Substitutions in an antibody Fv against a bacterial clan AA aspartic protease

The target was a bacterial clan AA aspartic protease: MAGMGLVYAEIELVRGADVVLAQEGFIEPEQIRRCTVQALVDSGATMLAIPEIVRSQLELRKTREIEADLADGSSVSLDVVGPIEVRFQNRRTFVEAIVTPNSTTVLLGAIPMEGMDVLIDPKRQRLIVNPESPEIAKMMLM

The starting Fv, numbered sequentially along each chain, was: VH: QVQLVQSGAEVKKPGASVKVSCKAFGYTFTDHQMHWVRQAPGQGLEWVGWILPITGNTNYAQKFQGRVTMTRDTSISTAYMELSRLRSDDTAVYYCARGDITSSAFDIWGQGTMVTVSS VL: DIQMTQSPSSVSASVGDRVTIACRASESISELLNWYQQRPGKAPQLLIYAADNLASGVPSRFSGSGSGTDFTLTINSLQPEDFATYYCQQNFITPYTFGGGTKLEIK

The predicted pose of the binder on its target:
């Protein structure tokens, strides 16, 4: 049943603070903390969401909290962590993520998808870079 | 027919380097990740890392970081894995394996390349 | 890293038997678990992906199940060609780790 109607994409998650430290010469590029995950592509979600194992592996620091409403009407406080550089194929973007302590899924939401200019191919049900601009991300500036 | 064909067996001394090639046939080389997996004699499978041929981006298991380099030549649909500063416990069969676009499971494997490191 | 533990390490069974092999992940990996078959002297072959999906050309006597941390591979009506070593693998998060393998011996 897995994969039926669901779109997964392999994405790289990079500790943004380490990217800056490497650029400034404080660490070597090989020391940049990163991992690759299978993420569920969910354009109905807003943010990148990560489980605790990803947060821990990247040693991501809390930047703030948000309140999330659950289906049963209750609320929980969730940590927001980052910055994270998300990479898919030749695309990348910097985002924050919510940490979902009761989930085991990485969710790739609309914010990182728009930042990378990627979309779901409806015919093949897989994440692709924007075919109208495959070499470089295209964004509207209004 | 989709297949991966690897270079032949290598015998090396400790401290040397080895470079294994993996040529892809029957599919668009740049559409799929290429993984490298090794298997010491009589032992299980160990993931070494992967390369994304379209960009050349790599991801290595931490134990190989600093000793492994994965590259590719898209003009001949060939991936390479180079392992340096060889030691006897690097003796293994080295496989390349294609990642499936949808599942990322390793759906096509090369025949394997035996690398023997002996003093 | 996610540790993958397979059990048993070996099993001996007769043609026609039903065999079940277990794989446990040290952290939840949802359904992102694959099974490979490796016959002696050959490269591994993909058997099952995403816990319960048969790879192309794999006989229906093979099935997989599980989610989270506990997974199983089942072979119904064991055949002589099923003599092999079976590996589970998580592909949720790098490094992509394999179980230690289960060697299936036909009596």
């Amino acid at each position: 049943m897995a994969g039926m109607g669901l779109v997964y994409a392999e994405i790289e998650l990079v500790r943004g603070a380490d990217v800056v430290l490497a650029q400034e010469g404080f660490i070597e590029p090989e020391q940049i903390r990163r991992c690759t995950v299978q993420a569920l592509v969910d354009s109905g979600a807003t943010m990148l969401a990560i489980p605790e194992i990803v947060r821990s592996q990247l040693e991501l620091r809390k930047t703030r909290e948000i309140e999330a409403d659950l289906a049963d009407g209750s609320s929980v406080s969730l940590d927001v962590v980052g910055p994270i550089e998300v990479r898919f194929q030749n695309r990348r973007t910097f985002v924050e993520a919510i940490v979902t302590p009761n989930s085991t899924t990485v969710l790739l939401g609309a914010i990182p998808m728009e930042g990378m200019d990627v979309l779901i191919d409806p015919k093949r049900q897989r994440l692709i870079v924007n075919p109208e601009s495959p070499e470089i991300a295209k964004m509207m500036l209004m | 027919q989709v297949q991966l064909v690897q270079s032949g067996a290598e015998v090396k001394k400790p401290g040397a380097s080895v470079k294994v090639s993996c040529k892809a046939f029957g599919y668009t080389f740049t559409d799929h990740q290429m993984h490298w997996v090794r298997q010491a004699p009589g032992q299980g499978l160990e993931w070494v890392g992967w390369i994304l041929p379209i960009t050349g981006n790599t991801n290595y298991a931490q134990k190989f970081q600093g000793r492994v380099t994965m590259t590719r030549d898209t003009s001949i649909s060939t991936a390479y894995m180079e392992l340096s500063r060889l030691r006897s416990d690097d003796t293994a069969v080295y496989y390349c394996a294609r990642g499936d676009i949808t599942s990322s499971a390793f759906d096509i494997w090369g025949q394997g390349t035996m690398v023997t490191v002996s003093s | 890293d996610i540790q993958m533990t397979q059990s048993p390490s070996s099993v001996s069974a007769s043609v026609g038997d039903r065999v079940t092999i277990a794989c446990r992940a040290s952290e939840s990996i949802s359904e992102l678990l694959n099974w490979y078959q490796q016959r002696p002297g050959k490269a591994p072959q993909l058997l099952i992906y995403a816990a319960d999906n048969l790879a192309s050309g794999v006989p229906s006597r093979f099935s997989g199940s599980g989610s989270g941390t506990d997974f199983t591979l089942t072979i119904n009506s064991l055949q002589p060609e099923d003599f092999a070593t079976y590996y589970c693998q998580q592909n949720f998060i790098t490094p992509y780790t394999f179980g230690g393998g289960t060697k299936l011996e036909i009596k």

All structures and binding effects here were computed predictions, not measurements.

The first round combined VH S103G with VL N91L and I93S, and the prediction was a large setback. VL I93 had rested against target C35, V37, V54 and Q57, while the VH S103 backbone hydrogen-bonded to target Q38 and VL N91 grazed it. The variant could not be placed reliably. Serine plausibly left that largely nonpolar patch uncovered, though no single substitution could be blamed.

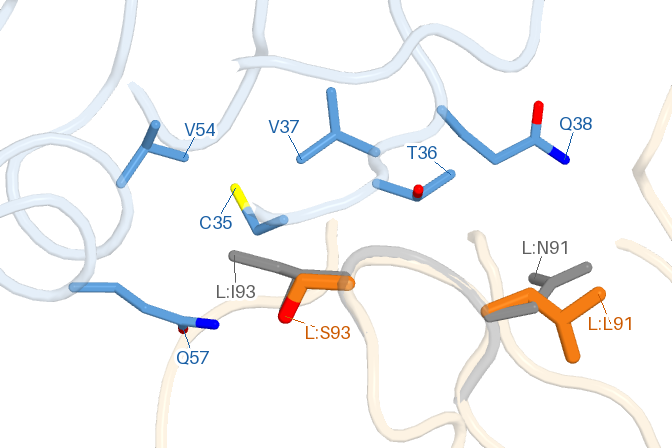
VL I93S and N91L laid onto the earlier pose near target C35, V37, Q38, V54 and Q57, with old side chains gray, new ones orange and target residues blue. The close-ups each come from a single predicted structure, whose polar contacts are dashed; the text follows the consensus of the predictions, so the two can differ.

VH D31E with Q33L, compared with the starting design, was predicted to enhance affinity, and the pair became the working design. VH 31 made no lasting contact before or after. VH 33 traded a hydrogen bond to target E10 for packing against it, and VH W50 gained a hydrogen bond to target T36. The benefit may have come from that local adjustment.

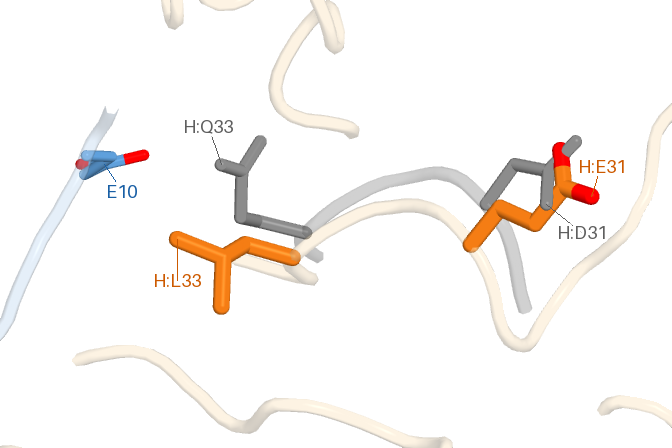
VH Q33L and D31E, with target E10.

Checked in silico, VH S104H looked like a wash. Serine had hydrogen-bonded to target E10 and leaned on Q38; histidine lay against both and bonded to the backbone of target Y8 instead. The exchange apparently balanced out, and serine stayed.

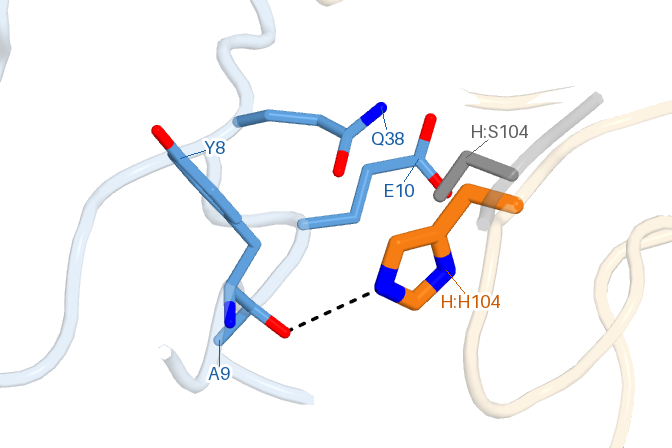
VH S104H with target Y8, A9, E10 and Q38.

The VH L33N variant engaged the target more strongly in the model than the working design did, and was carried forward. Asparagine replaced leucine's packing with a hydrogen bond to target E10, while VH S104 lost its own bond to that residue. A short amide is a natural partner for a carboxylate, and it seemed to suit this setting.

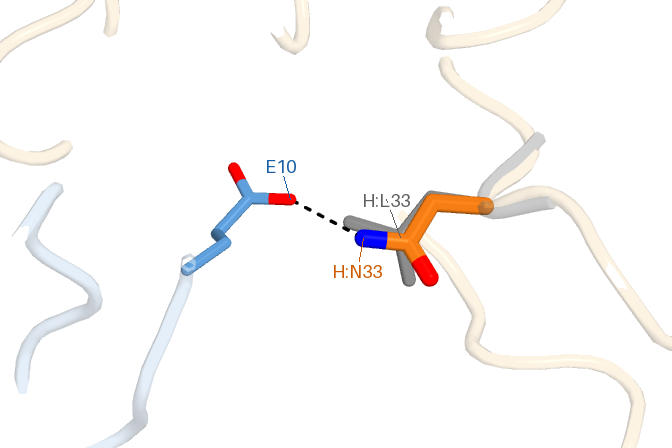
VH L33N with target E10.

As for VH I101E, it was predicted to bind about the same. Glutamate kept isoleucine's packing against target R126 and added a salt bridge. The cost of stripping water from the charges may have offset their attraction, and the substitution was not kept.

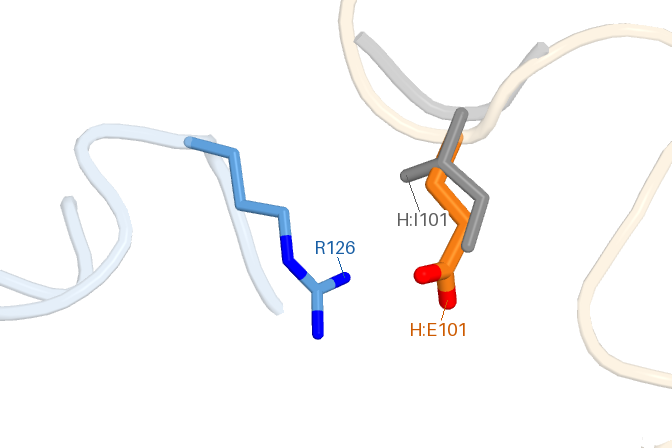
VH I101E with target R126.

For VH S104G with VL I93S, the computed verdict was a major setback. VH S104 had only brushed target E10 and Q38, whereas VL I93 sat against target C35, V37 and V54. No dependable binding mode emerged. Loss of the isoleucine seemed the likelier cause, although glycine could also have loosened CDR-H3.

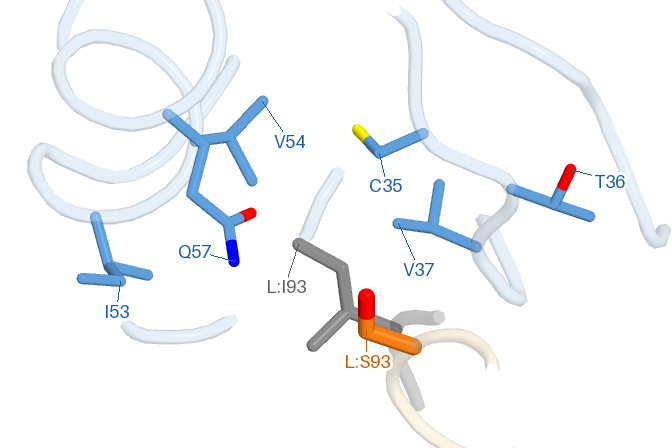
VL I93S with target C35, V37, I53, V54 and Q57.

VH S103A with VL I93S was predicted to reduce affinity sharply relative to the working design. The model found no convincing complex. VH S103 had bonded to target Q38 through its backbone, which alanine could in principle still do, so suspicion again fell on putting a small polar residue against target C35, V37 and V54.

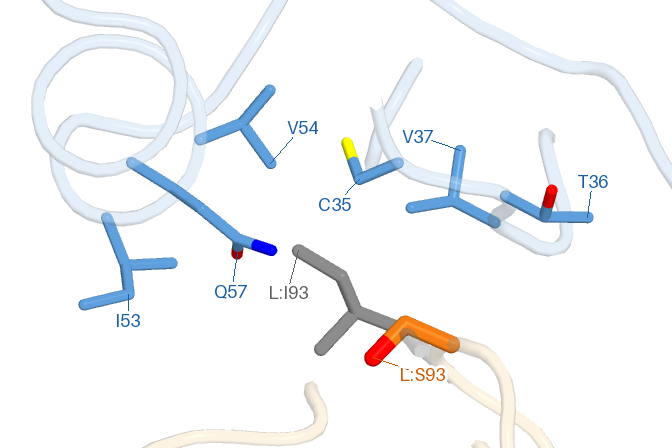
VL I93S with target C35, T36, V37 and V54.

Tested computationally, VL E27I, I93D and T94L together looked like a severe downgrade. VL E27 had lain against target I53, and VL T94 had paired backbone to backbone with target T36 and bonded to Q57. The variant's placement was uncertain. Aspartate at VL 93 would bring a charge to the nonpolar patch, a likely penalty, though the other substitutions may have contributed.

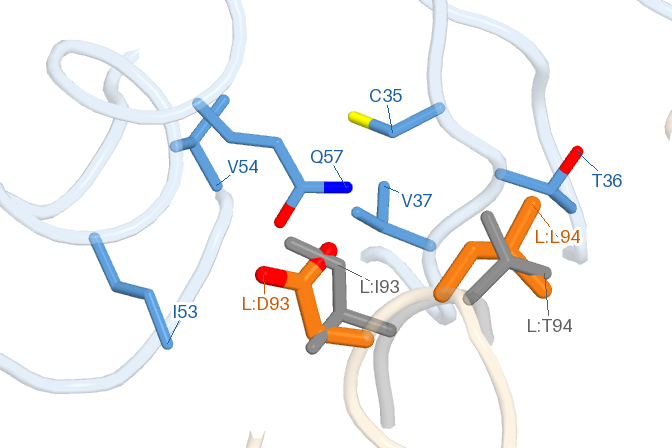
VL I93D and T94L laid onto the earlier pose, with target C35, T36, V37, V54 and Q57.

The variant carrying VH L52G, VH S103T and VL F92R was predicted to engage the target far less strongly than the working design. VH L52 had contacted target Q89, the VH S103 and VL F92 backbones had bonded to target Q38, and the phenyl ring had covered target V106. With no trustworthy structure for the variant, I could only infer that removing the leucine and placing a charge beside a valine were costly.

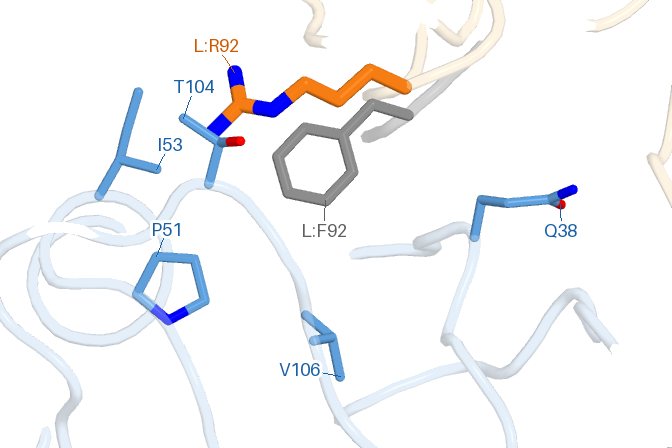
VL F92R with target Q38, P51, I53, T104 and V106.

Next came VH S103T and S104N with VL P95Y, and the variant was expected to bind much worse. Apart from the VH S103 backbone bond to target Q38, the original contacts were glancing: VH S104 with target E10 and Q38, and VL P95 with target Q57. They did little to explain why the variant found no settled position. Perhaps the proline had held CDR-L3 in shape.

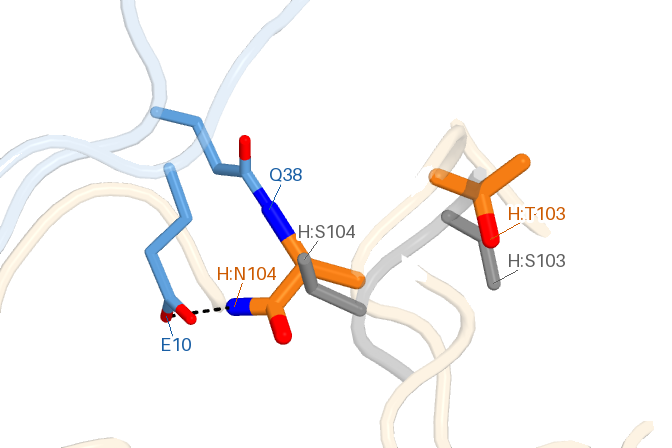
VH S104N and S103T with target E10 and Q38.

VL F92L with T94S amounted to a predicted setback. The hydrogen bonds from these positions to target Q38, T36 and Q57 all survived, and VL Y96 gained packing against target T36. Leucine, however, no longer reached target V106. That suggested a role for the aromatic ring, although the threonine's methyl group was removed in the same round.

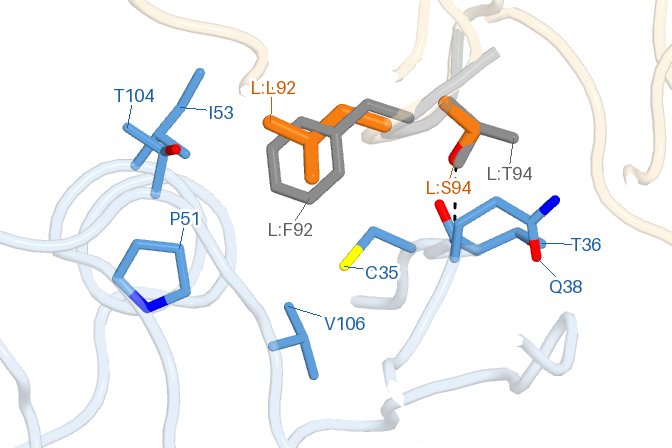
VL F92L and T94S with target T36, Q38, I53 and V106.

VH I101R and T102V with VL N91P, set against the working design, were predicted to reduce affinity greatly. At VH 101, packing against target R126 gave way to a close approach of positive charges. VH 102 shifted its faint contact from target R126 to Y8 and Q38, and VL 91 still skimmed target Q38. Lost packing, repulsion or proline strain in CDR-L3 could each have contributed.

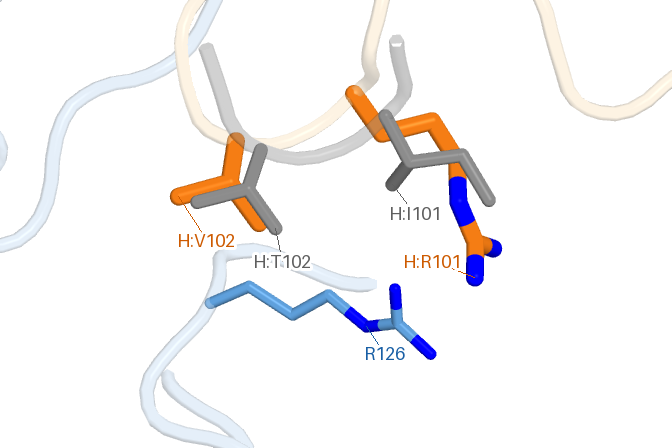
VH I101R and T102V with target R126.

Checked in silico, VL Y96H looked like a large downgrade. Tyrosine had hydrogen-bonded to target E10, whereas the shorter histidine hardly reached it. Because this substitution came alone, it was direct evidence for the tyrosine's importance, probably through the reach of its hydroxyl.

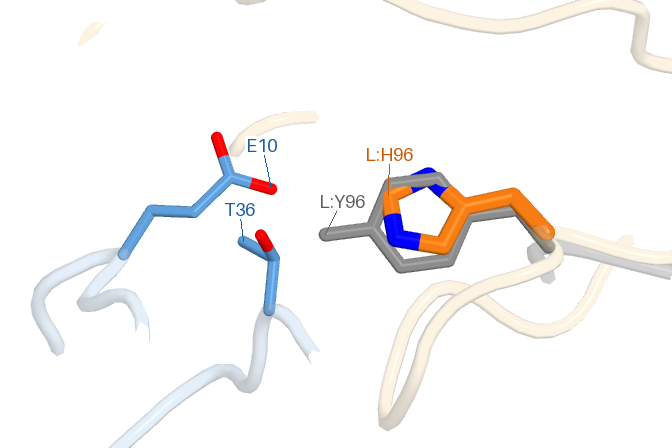
VL Y96H with target E10 and T36.

The variant with VH L52I, VL S28G and VL Y96E engaged the target less strongly in the model than the working design did. VH 52 let go of target Q89, VL 28 lost its hydrogen bond and most of its contact with target T104, and VL E96 set a negative charge beside target E10. VH S104 regained its bond to E10, but VH W50 lost its bond to target T36, and VH T55 and Q65 came away from target N90 and E30. The losses were too widespread to assign to one substitution.

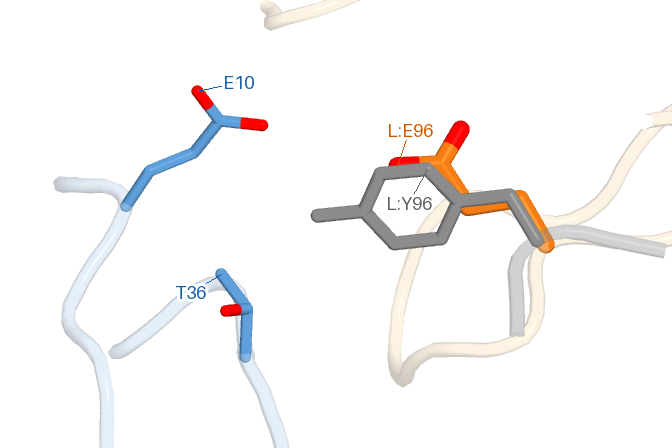
VL Y96E with target E10 and T36.

As for VL L32D, T94A and Y96H, that variant was predicted to bind far worse. VL L32 had nestled against target Y8 and Q38, VL T94 had held target T36 and Q57, and VL Y96 had bonded to target E10. No reliable arrangement replaced these contacts. Since VL Y96H had been so damaging alone, the round said little about the other two.

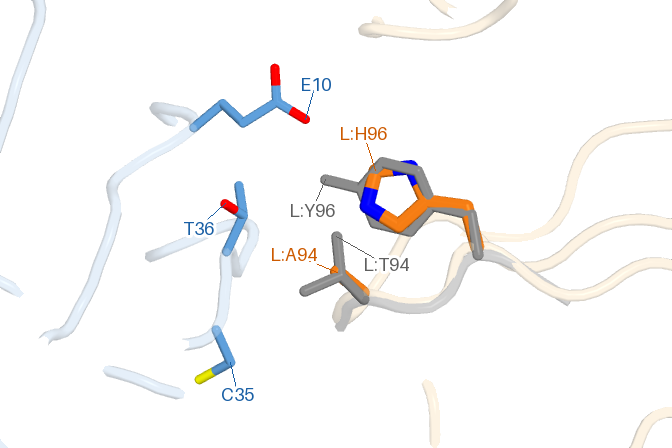
VL T94A and Y96H laid onto the earlier pose, with target E10, C35 and T36.

For VH N33L, N57G and I101K, the computed verdict was an improvement, and all three entered the working design. VH 33 returned from hydrogen bonding to packing against target E10, and VH 57 had no persistent contact either way. VH K101 kept the packing against target R126 despite their like charges. VH W50 and VL E31 gained packing against target E12 and Y8 respectively, VH S104 recovered its bond to target E10, and VH Q65 left target E30. Asparagine had earlier beaten leucine at VH 33, so the substituted residues' own contacts did not explain the gain; a broader resettling of the interface may have.

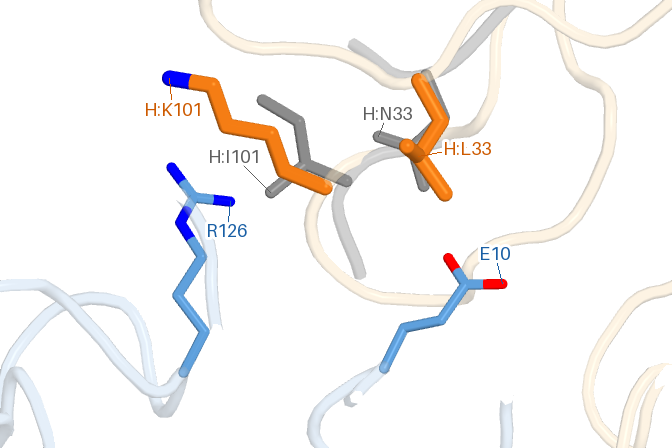
VH I101K and N33L with target E10 and R126.

VH L33Y with S103L, compared with this working design, was predicted to reduce affinity and was not kept. Tyrosine still lay against target E10, and the VH 103 backbone still bonded to target Q38. Elsewhere VL S30 gained a hydrogen bond to target T104, but VH K101 and VL E31 lost their packing against target R126 and Y8, and VL N91 lost its backbone bond to target Q38. The larger side chains may have displaced their neighbours.

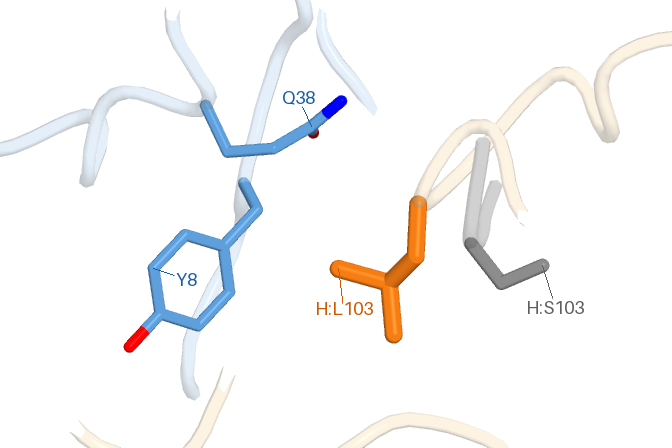
VH S103L with target Y8 and Q38.

The best design overall carried VH D31E, Q33L, N57G and I101K, with VL unchanged. Its interface was modelled with confidence, and it was predicted to bind far better than the start. Its sequence was: VH: QVQLVQSGAEVKKPGASVKVSCKAFGYTFTEHLMHWVRQAPGQGLEWVGWILPITGGTNYAQKFQGRVTMTRDTSISTAYMELSRLRSDDTAVYYCARGDKTSSAFDIWGQGTMVTVSS VL: DIQMTQSPSSVSASVGDRVTIACRASESISELLNWYQQRPGKAPQLLIYAADNLASGVPSRFSGSGSGTDFTLTINSLQPEDFATYYCQQNFITPYTFGGGTKLEIK

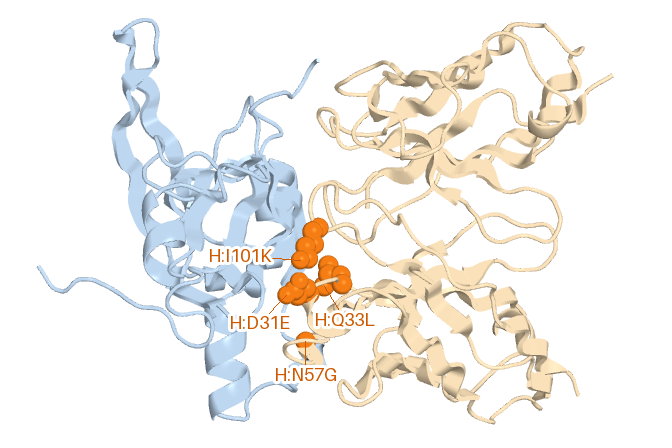
The whole final complex, with the target pale blue, the binder pale orange and the side chains that differ from the start as orange spheres.

Above all, the predictions favored an intact CDR-L3, with the VL F92 and T94 backbones paired to the target strand at Q38 and T36. They favored an aromatic ring at VL 92 over target I53 and V106, a branched hydrophobe at VL 93 against target C35, V37 and V54, and tyrosine at VL 96 bonding to target E10. Only the tyrosine was tested alone, but every variant that altered this loop fared worse. Polar or charged replacements at VL 92 and 93, and histidine or glutamate at VL 96, looked like choices to avoid.

The predictions allowed more freedom in VH. Leucine or asparagine at VH 33 could serve against target E10, depending on context, and serine or histidine suited VH 104. At VH 101 they favored a side chain that stayed packed against target R126, with no evident reward for an opposite charge. Serine at VH 103 and leucine at VH 52 remained the safer choices, although neither was ever replaced on its own.